A stretch of helix rich in leucine, isoleucine and alanine, with a lysine at one end, poses a mixed chemical problem. Its nonpolar side chains offer a binder little besides shape to recognize, while the lysine carries a charge that is costly to take out of water. The site here belongs to a PIN-family toxin from a Corynebacterium toxin-antitoxin system, and the binder is a nanobody.

Target sequence (possibly one domain of the protein): MMYLLDANILMSAADSHYPIEVVPGFWREVLELLDSNQARIHRSVYDELVQYRQKWLYGWVKDNIHHAHILDLDKEQLIKLALVTEWVQHERQPPYRQENLSKFLSGADPQIIAAAMSIEAVIVTYEKGTSNPKSRKVKIPDVASHFGVSCMSPIDMFMKCKRVL

Starting nanobody: QVQLVESGGGLVQAGGSLRLSCAASGFTGSIRVAWWYRQAPGKEREWVAAILWGNGSTWYADSVKGRFTISRDNAKNTVYLQMNSLKPEDTAVYYCNVVIREPGGEDTDYWGQGTQVTVSA

In silico complex, binder last:
Amino acid sequence: MMYLLDANILMSAADSHYPIEVVPGFWREVLELLDSNQARIHRSVYDELVQYRQKWLYGWVKDNIHHAHILDLDKEQLIKLALVTEWVQHERQPPYRQENLSKFLSGADPQIIAAAMSIEAVIVTYEKGTSNPKSRKVKIPDVASHFGVSCMSPIDMFMKCKRVL
Amino acid sequence: QVQLVESGGGLVQAGGSLRLSCAASGFTGSIRVAWWYRQAPGKEREWVAAILWGNGSTWYADSVKGRFTISRDNAKNTVYLQMNSLKPEDTAVYYCNVVIREPGGEDTDYWGQGTQVTVSA
Repeated sequence: MMYLLDANILMSAADSHYPIEVVPGFWREVLELLDSNQARIHRSVYDELVQYRQKWLYGWVKDNIHHAHILDLDKEQLIKLALVTEWVQHERQPPYRQENLSKFLSGADPQIIAAAMSIEAVIVTYEKGTSNPKSRKVKIPDVASHFGVSCMSPIDMFMKCKRVL
Repeated sequence: QVQLVESGGGLVQAGGSLRLSCAASGFTGSIRVAWWYRQAPGKEREWVAAILWGNGSTWYADSVKGRFTISRDNAKNTVYLQMNSLKPEDTAVYYCNVVIREPGGEDTDYWGQGTQVTVSA
């Protein structure tokens, strides 16, 4: 099973959930999954991480994330991305609120979903879907579910991989 | 029959600019994604820029970021590549590639015949 890591699991881990001083095991185990090719970071996520202003995370990414860990954009992913963006903009009912849609489309989220469709991966994110099918908010798990892509939390990923932090 | 016609190539001095066009016709469906690729002599074809037709989002290879701009005209089914600050290493045959969904069909990609761009020192 291949895992694609959303930017928010690293950003939120660095900012609050798993600071290196308290839970260094989180960062070790993420690297071990990347090194063993069980997880990948999409290029769009990498680009968000290196633009993120948290100095420690920027340094950690530069020191530890290598070419082999990164899933680069390809033709199949762009075809899938066309499906995702068409559906969220024009086909989903009820329509998403424009401001929520604009935020979703400007970031890595649709590219991660398209990549997960292309390589049959599970998206790893803290983002929670909604139980309301009429929600006007764009959530990764809801959009991914429409395209047959599973999402899970980092803890669920570690449990599935039998990893201890 | 789906046809892609590239134009706008030619000879230009380093530092100059060119604008490539690729007009798609002969289909009733919709364009999903368009690319520009290039192939230099003795090298493999490489992607240069991509545009998502529906919302206009764009991506570029690192070697052309900041110098090239991909765009499209929905009404004309035409994709463009504006190439500024051209360098001799940009010399290549440039190809457009367009993914089209026909009614009731699957996505199919089509390639143009290519247009030569030559950048002299």

Numbering runs sequentially along each chain and follows no antibody scheme. All structures and outcomes here are computed, and nothing is measured. At the start, the nanobody's CDRs meet the target's helical Lys75, Leu78, Ile79, Leu81 and Ala82, along with Leu73 in a neighboring loop. Each mutant is made from the best design so far, the incumbent, and compared with it.

The first mutant changes valine 33 to isoleucine in CDR1, where the valine rests against the target's Leu78. The mutant is less likely to bind, by the model, and the starting design stays. No reliable placement on the target emerges. Isoleucine adds only a methylene group and is just as nonpolar, so the inference is that this spot has little spare room.

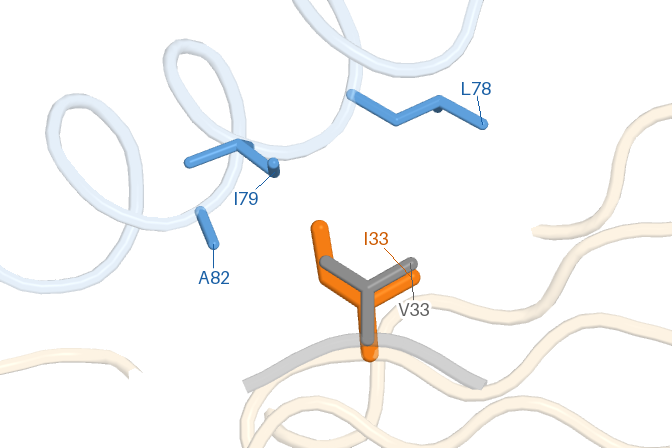
Valine 33 to isoleucine beside Leu78, Ile79 and Ala82, with the old side chain in gray, the new one in orange and target residues in blue. These views use one predicted model apiece and draw its polar contacts as dashes; the discussion ignores those that don't recur across predictions.

Next comes alanine 50 to proline in CDR2, where the alanine only grazes the target's Leu78. The modelled interface improves, and this mutant becomes the incumbent. Pro50 sits firmly against Leu78. Elsewhere, the binder's Asp109 adds close contact with the target's Lys75, while its Arg32 eases away from the target's Ala82. The compact ring probably fills a small gap beside the leucine, and its constraint on the backbone may also contribute.

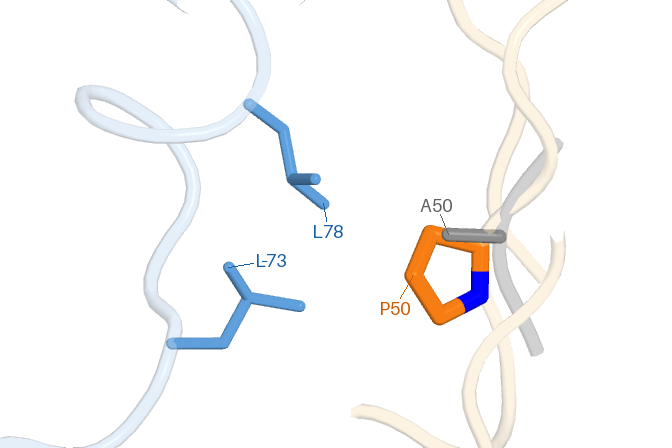
Alanine 50 to proline, with the target's Leu73 and Leu78.

Tryptophan 59 to leucine alters a CDR2 residue that lies across the target's Leu73, Leu78 and Leu81. This is expected to hurt badly, and it is dropped. The model cannot settle on a bound arrangement. Leucine is hydrophobic too, but it presumably lacks the breadth with which a flat indole ring covers this cluster.

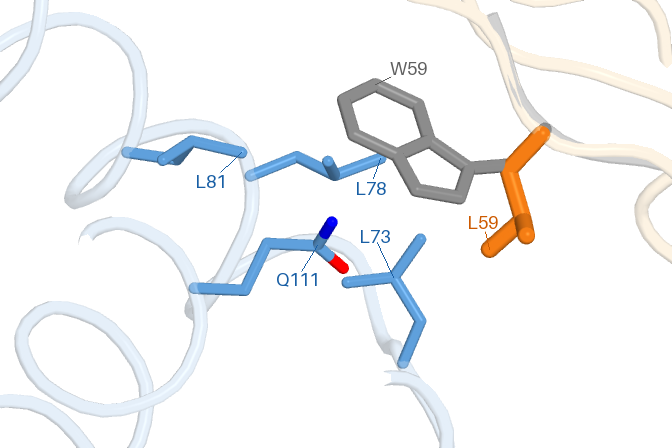
Tryptophan 59 to leucine, laid onto the incumbent's pose, with the target's Leu73, Leu78, Leu81 and Gln111.

Valine 33 to arginine returns to the binder's position beside the target's Leu78. The mutant is predicted to be a much weaker binder, so valine stays. There is no trustworthy complex to inspect. Arginine would bring a long, charged side chain to a nonpolar surface near the target's positive Lys75, plausibly adding an electrostatic penalty to the crowding suspected with isoleucine.

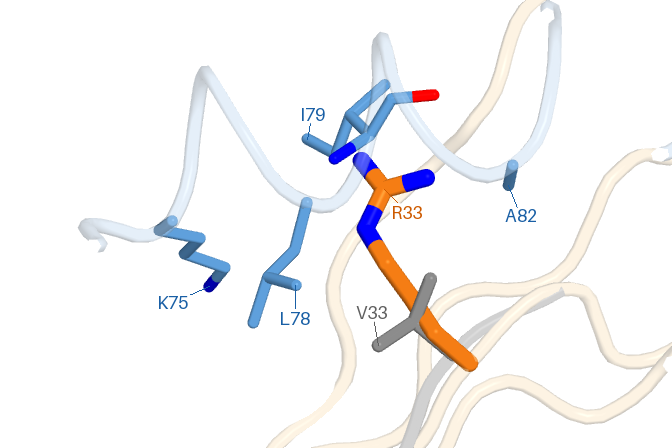
Valine 33 to arginine, laid onto the incumbent's pose, with the target's Lys75, Leu78, Ile79 and Ala82.

In CDR2, leucine 52 to tyrosine replaces a side chain nestled against the target's Leu81 and Ala82. The modelled interface deteriorates sharply, and the incumbent stands. The mutant finds no convincing position on the target. A likely explanation is that the longer, rigid ring cannot fit where leucine lies close to the helix.

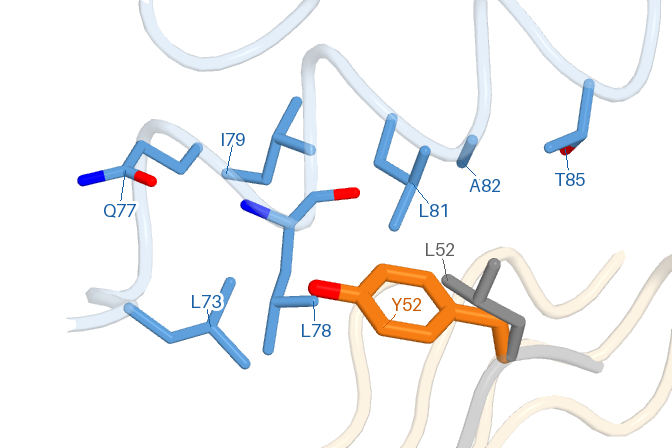
Leucine 52 to tyrosine, laid onto the incumbent's pose, with the target's Leu73, Gln77, Leu78, Ile79, Leu81, Ala82 and Thr85.

Arginine 32 to asparagine changes a CDR1 residue that now only brushes the target's Ala82 and Glu86. By the model, this mutant is more likely to bind, and it takes over as incumbent, keeping Pro50. Asn32 makes light contact with the target's Leu78, Ile79, Ala82 and Leu83, and the binder's Arg101 comes to rest on Leu83. Since the asparagine's own contacts are faint, the benefit may come from removing a bulky residue and letting CDR3 settle against the helix.

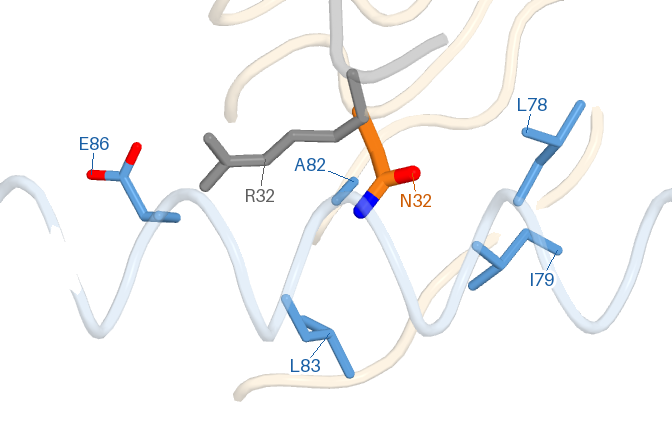
Arginine 32 to asparagine, with the target's Leu78, Ile79, Ala82, Leu83 and Glu86.

Asparagine 97 to tryptophan falls at the base of CDR3, where the asparagine hydrogen-bonds to the target's Lys75. A much weaker binder is expected, and the mutation is discarded. Trp97 still lies against the lysine, but the hydrogen bond is gone. Aromatic rings can interact favorably with cations, yet here the ring seems a poor substitute for an amide oxygen that accepts a hydrogen bond.

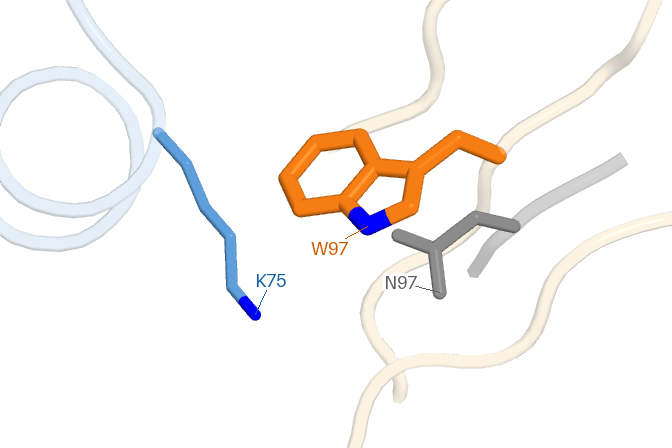
Asparagine 97 to tryptophan, with the target's Lys75.

Tryptophan 35 to leucine shrinks a CDR1 residue that presses on the target's Lys75 and Leu78. The change is expected to help, and it joins Pro50 and Asn32 in a new incumbent. Leu35 keeps the Lys75 contact and gives up Leu78, while the binder's framework Trp47 gains contact with the target's Leu73. Perhaps the smaller side chain lets this face of the nanobody seat more closely. A large residue that touches the target is not necessarily the best fit.

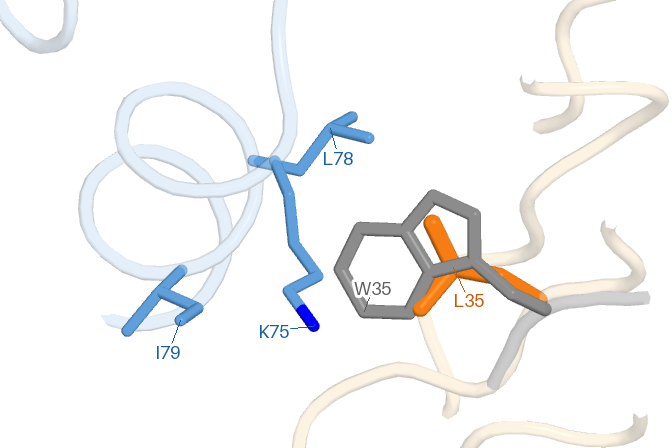
Tryptophan 35 to leucine, with the target's Lys75, Leu78 and Ile79.

With serine 57 to tyrosine, the mutation lands on a CDR2 residue that has no consistent contact with the target. Predicted binding is essentially unchanged, so the incumbent keeps its serine. Tyr57 just reaches the target's Leu105. Such a glancing touch at the rim probably buries too little surface to matter.

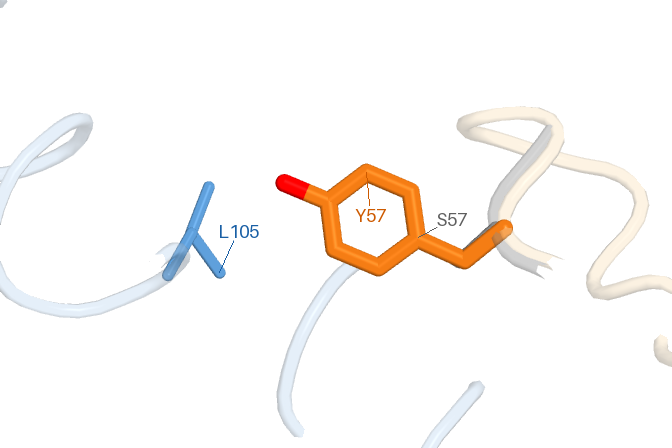
Serine 57 to tyrosine, with the target's Leu105.

Tryptophan 59 to leucine is now tried on the current incumbent, whose tryptophan touches the target's Gln111 as well as Leu73, Leu78 and Leu81. The model makes this mutant far less likely to bind, and Trp59 is retained. Again no dependable complex forms. The same substitution is favored at position 35, which suggests that what counts is the ring's particular job: here it spans a broad patch that leucine cannot cover.

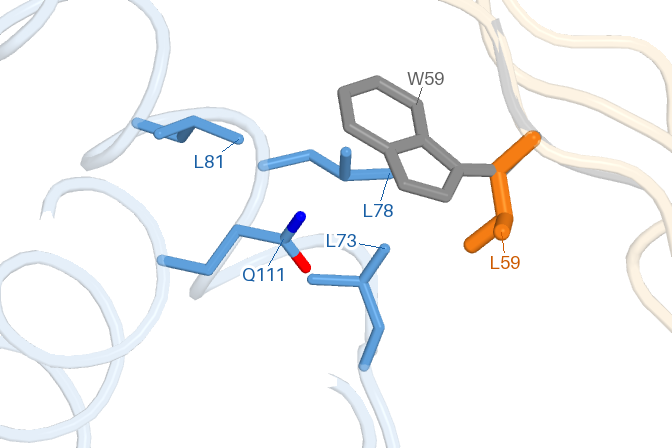
Tryptophan 59 to leucine, laid onto the Leu35 incumbent's pose, with the target's Leu73, Leu78, Leu81 and Gln111.

Asparagine 97 to tryptophan also recurs, now with Leu35 in place and the asparagine still hydrogen-bonded to the target's Lys75. The modelled interface deteriorates greatly, leaving the incumbent as it is. Trp97 touches the lysine without the hydrogen bond. In addition, the binder's Leu35 loses Lys75, its Trp59 loses Leu78 and its Arg101 loses Leu83. Such scattered losses suggest that the bulky ring pushes the partners out of register.

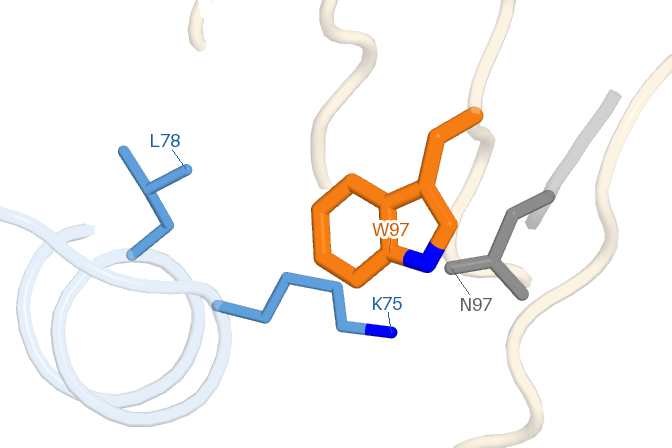
Asparagine 97 to tryptophan in the Leu35 background, with the target's Lys75 and Leu78.

Aspartate 109 to arginine reverses the charge of the CDR3 residue that forms a salt bridge with the target's Lys75. The predicted harm is severe, and the mutant is set aside. It has no credible docked position. The simplest reading is that an attraction has become a repulsion, with a longer side chain to accommodate as well.

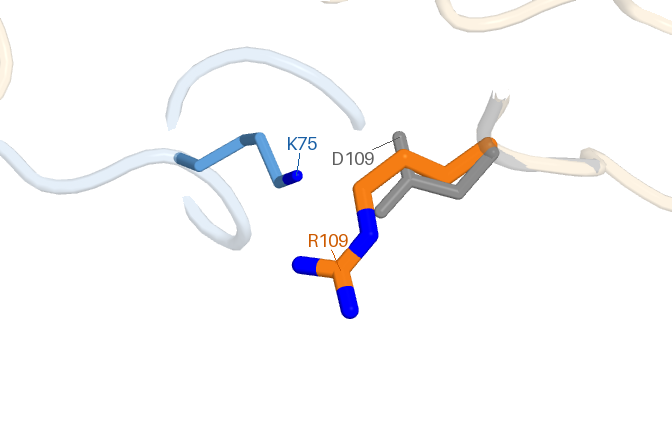
Aspartate 109 to arginine, laid onto the incumbent's pose, with the target's Lys75.

Asparagine 97 to phenylalanine puts a smaller aromatic than tryptophan in place of the amide that bonds to the target's Lys75. Binding is expected to be much weaker, so Asn97 remains. The model cannot place this mutant with any assurance. Both rings tried here are larger than asparagine and lack its acceptor oxygen, so crowding and the lost hydrogen bond may each play a part.

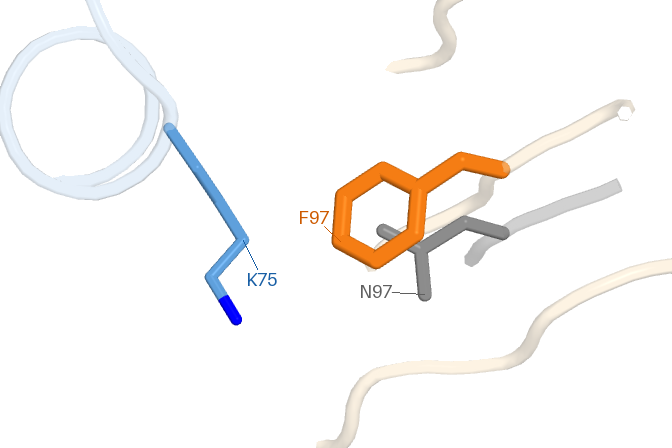
Asparagine 97 to phenylalanine, with the target's Lys75.

Aspartate 109 to lysine offers a more slender cation in place of the binder's salt-bridge partner for the target's Lys75. This mutant is much less likely to bind, by the model, and is not kept. Its position on the target is unresolved. The agreement with arginine points to charge as the problem, although without a neutral substitution the lost attraction cannot be separated from the added repulsion.

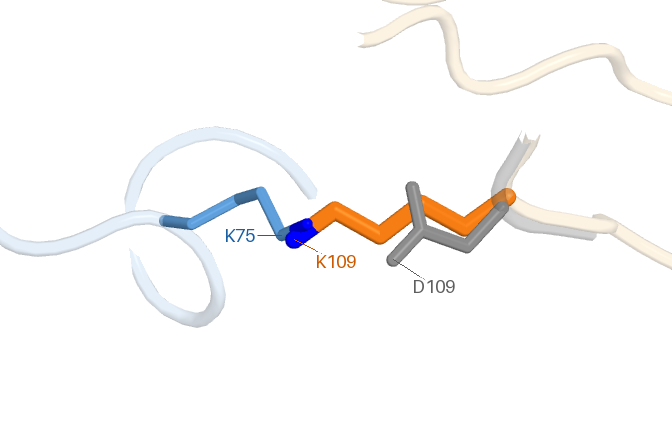
Aspartate 109 to lysine, laid onto the incumbent's pose, with the target's Lys75.

Also in CDR3, aspartate 107 to tyrosine replaces a residue that leans on the target's Ile79. The modelled interface holds about level, and the incumbent is unchanged. Tyr107 touches both Ile79 and Leu83, the binder's Asn32 closes on Ile79, and its Leu52 gains Leu78. However, the binder's Arg101 loses Leu83. The gains and the loss appear to cancel, with tyrosine taking over a surface that arginine already covered.

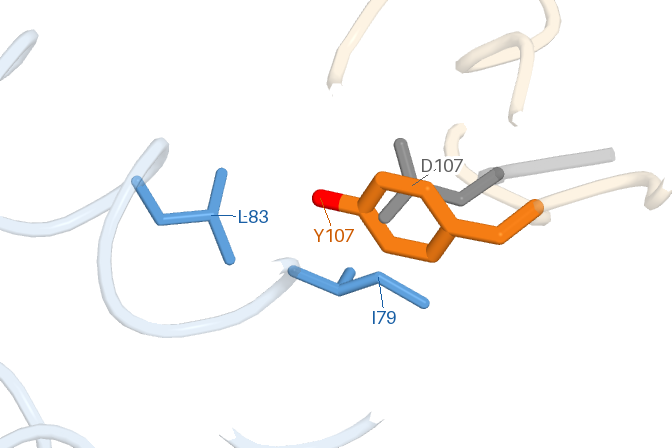
Aspartate 107 to tyrosine, with the target's Ile79 and Leu83.

Proline 50 to isoleucine exchanges the ring that sits against the target's Leu78 for a branched hydrophobic side chain. The expected result is a far weaker binder, and proline stays. No well-defined complex is predicted. Hydrophobicity alone is evidently not enough, and the branch next to the backbone may fit poorly where proline's compact ring lies.

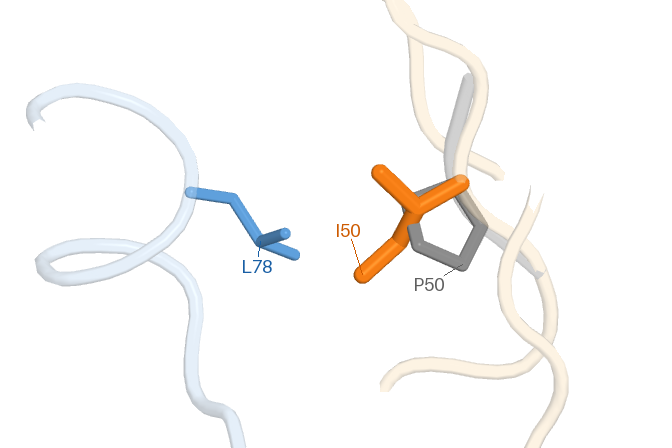
Proline 50 to isoleucine, with the target's Leu78.

Proline 50 to tyrosine places an aromatic ring at that same contact with the target's Leu78. It is expected to hurt, though less than isoleucine, and is not adopted. Tyr50 reaches the target's Leu73, Asp74 and Leu78, and the binder's Leu52 gains Leu78, but its Trp47 loses Leu73. The tyrosine may be displacing a useful neighbor. Since it is larger than isoleucine yet does less harm, shape or backbone preference probably matters more here than size alone.

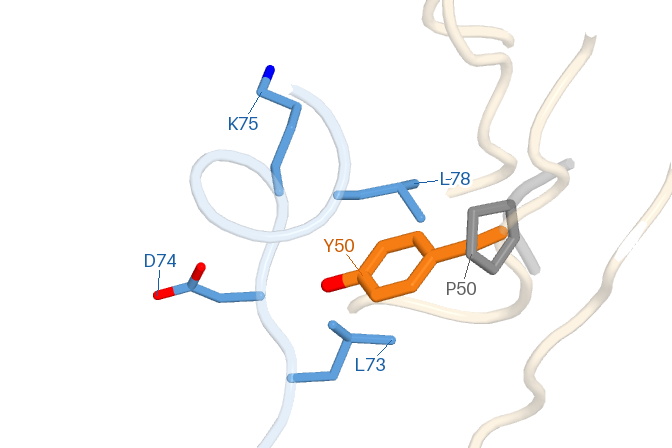
Proline 50 to tyrosine, with the target's Leu73, Asp74, Lys75 and Leu78.

The best design overall therefore carries alanine 50 to proline, arginine 32 to asparagine and tryptophan 35 to leucine. Its interface is predicted with confidence, and by the model it is far more likely to bind than the starting nanobody.

Final nanobody: QVQLVESGGGLVQAGGSLRLSCAASGFTGSINVALWYRQAPGKEREWVAPILWGNGSTWYADSVKGRFTISRDNAKNTVYLQMNSLKPEDTAVYYCNVVIREPGGEDTDYWGQGTQVTVSA

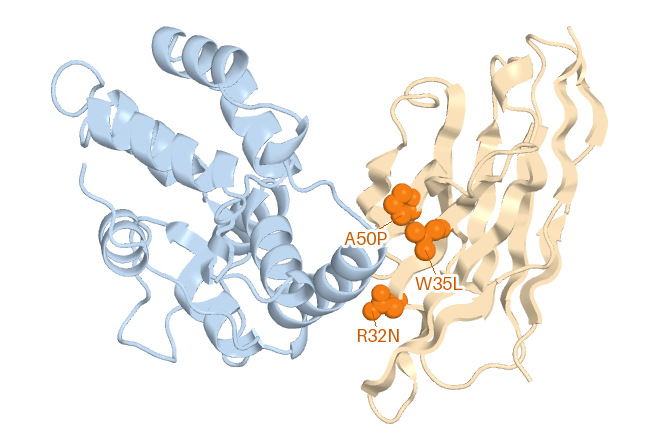
The final complex, with the target in pale blue, the nanobody in pale orange and the side chains that differ from the start as orange spheres.

For this target, the predictions favor a polar anchor beside a closely fitted nonpolar surface. The target's Lys75 wants a negative charge at binder position 109 and a small hydrogen-bond acceptor at 97, with leucine preferred to tryptophan alongside it at 35. The patch formed by the target's Leu73, Leu78 and Leu81 wants the broad ring of Trp59, supported by framework Trp47, compact Pro50 and aliphatic Leu52, which also covers the target's Ala82. Farther along, the binder's Val99 and Asp107 cover Ile79 and its Arg101 covers Leu83, while asparagine is favored over arginine at 32.

The changes the model disfavors are a positive charge at 109, an aromatic at 97, leucine at 59, tyrosine at 52, isoleucine or tyrosine at 50, and the larger replacements tried for Val33. Tyrosine at 57 or 107 is tolerated but brings no predicted gain, so fit around the lysine and the leucine patch deserves more attention than added bulk at the edges.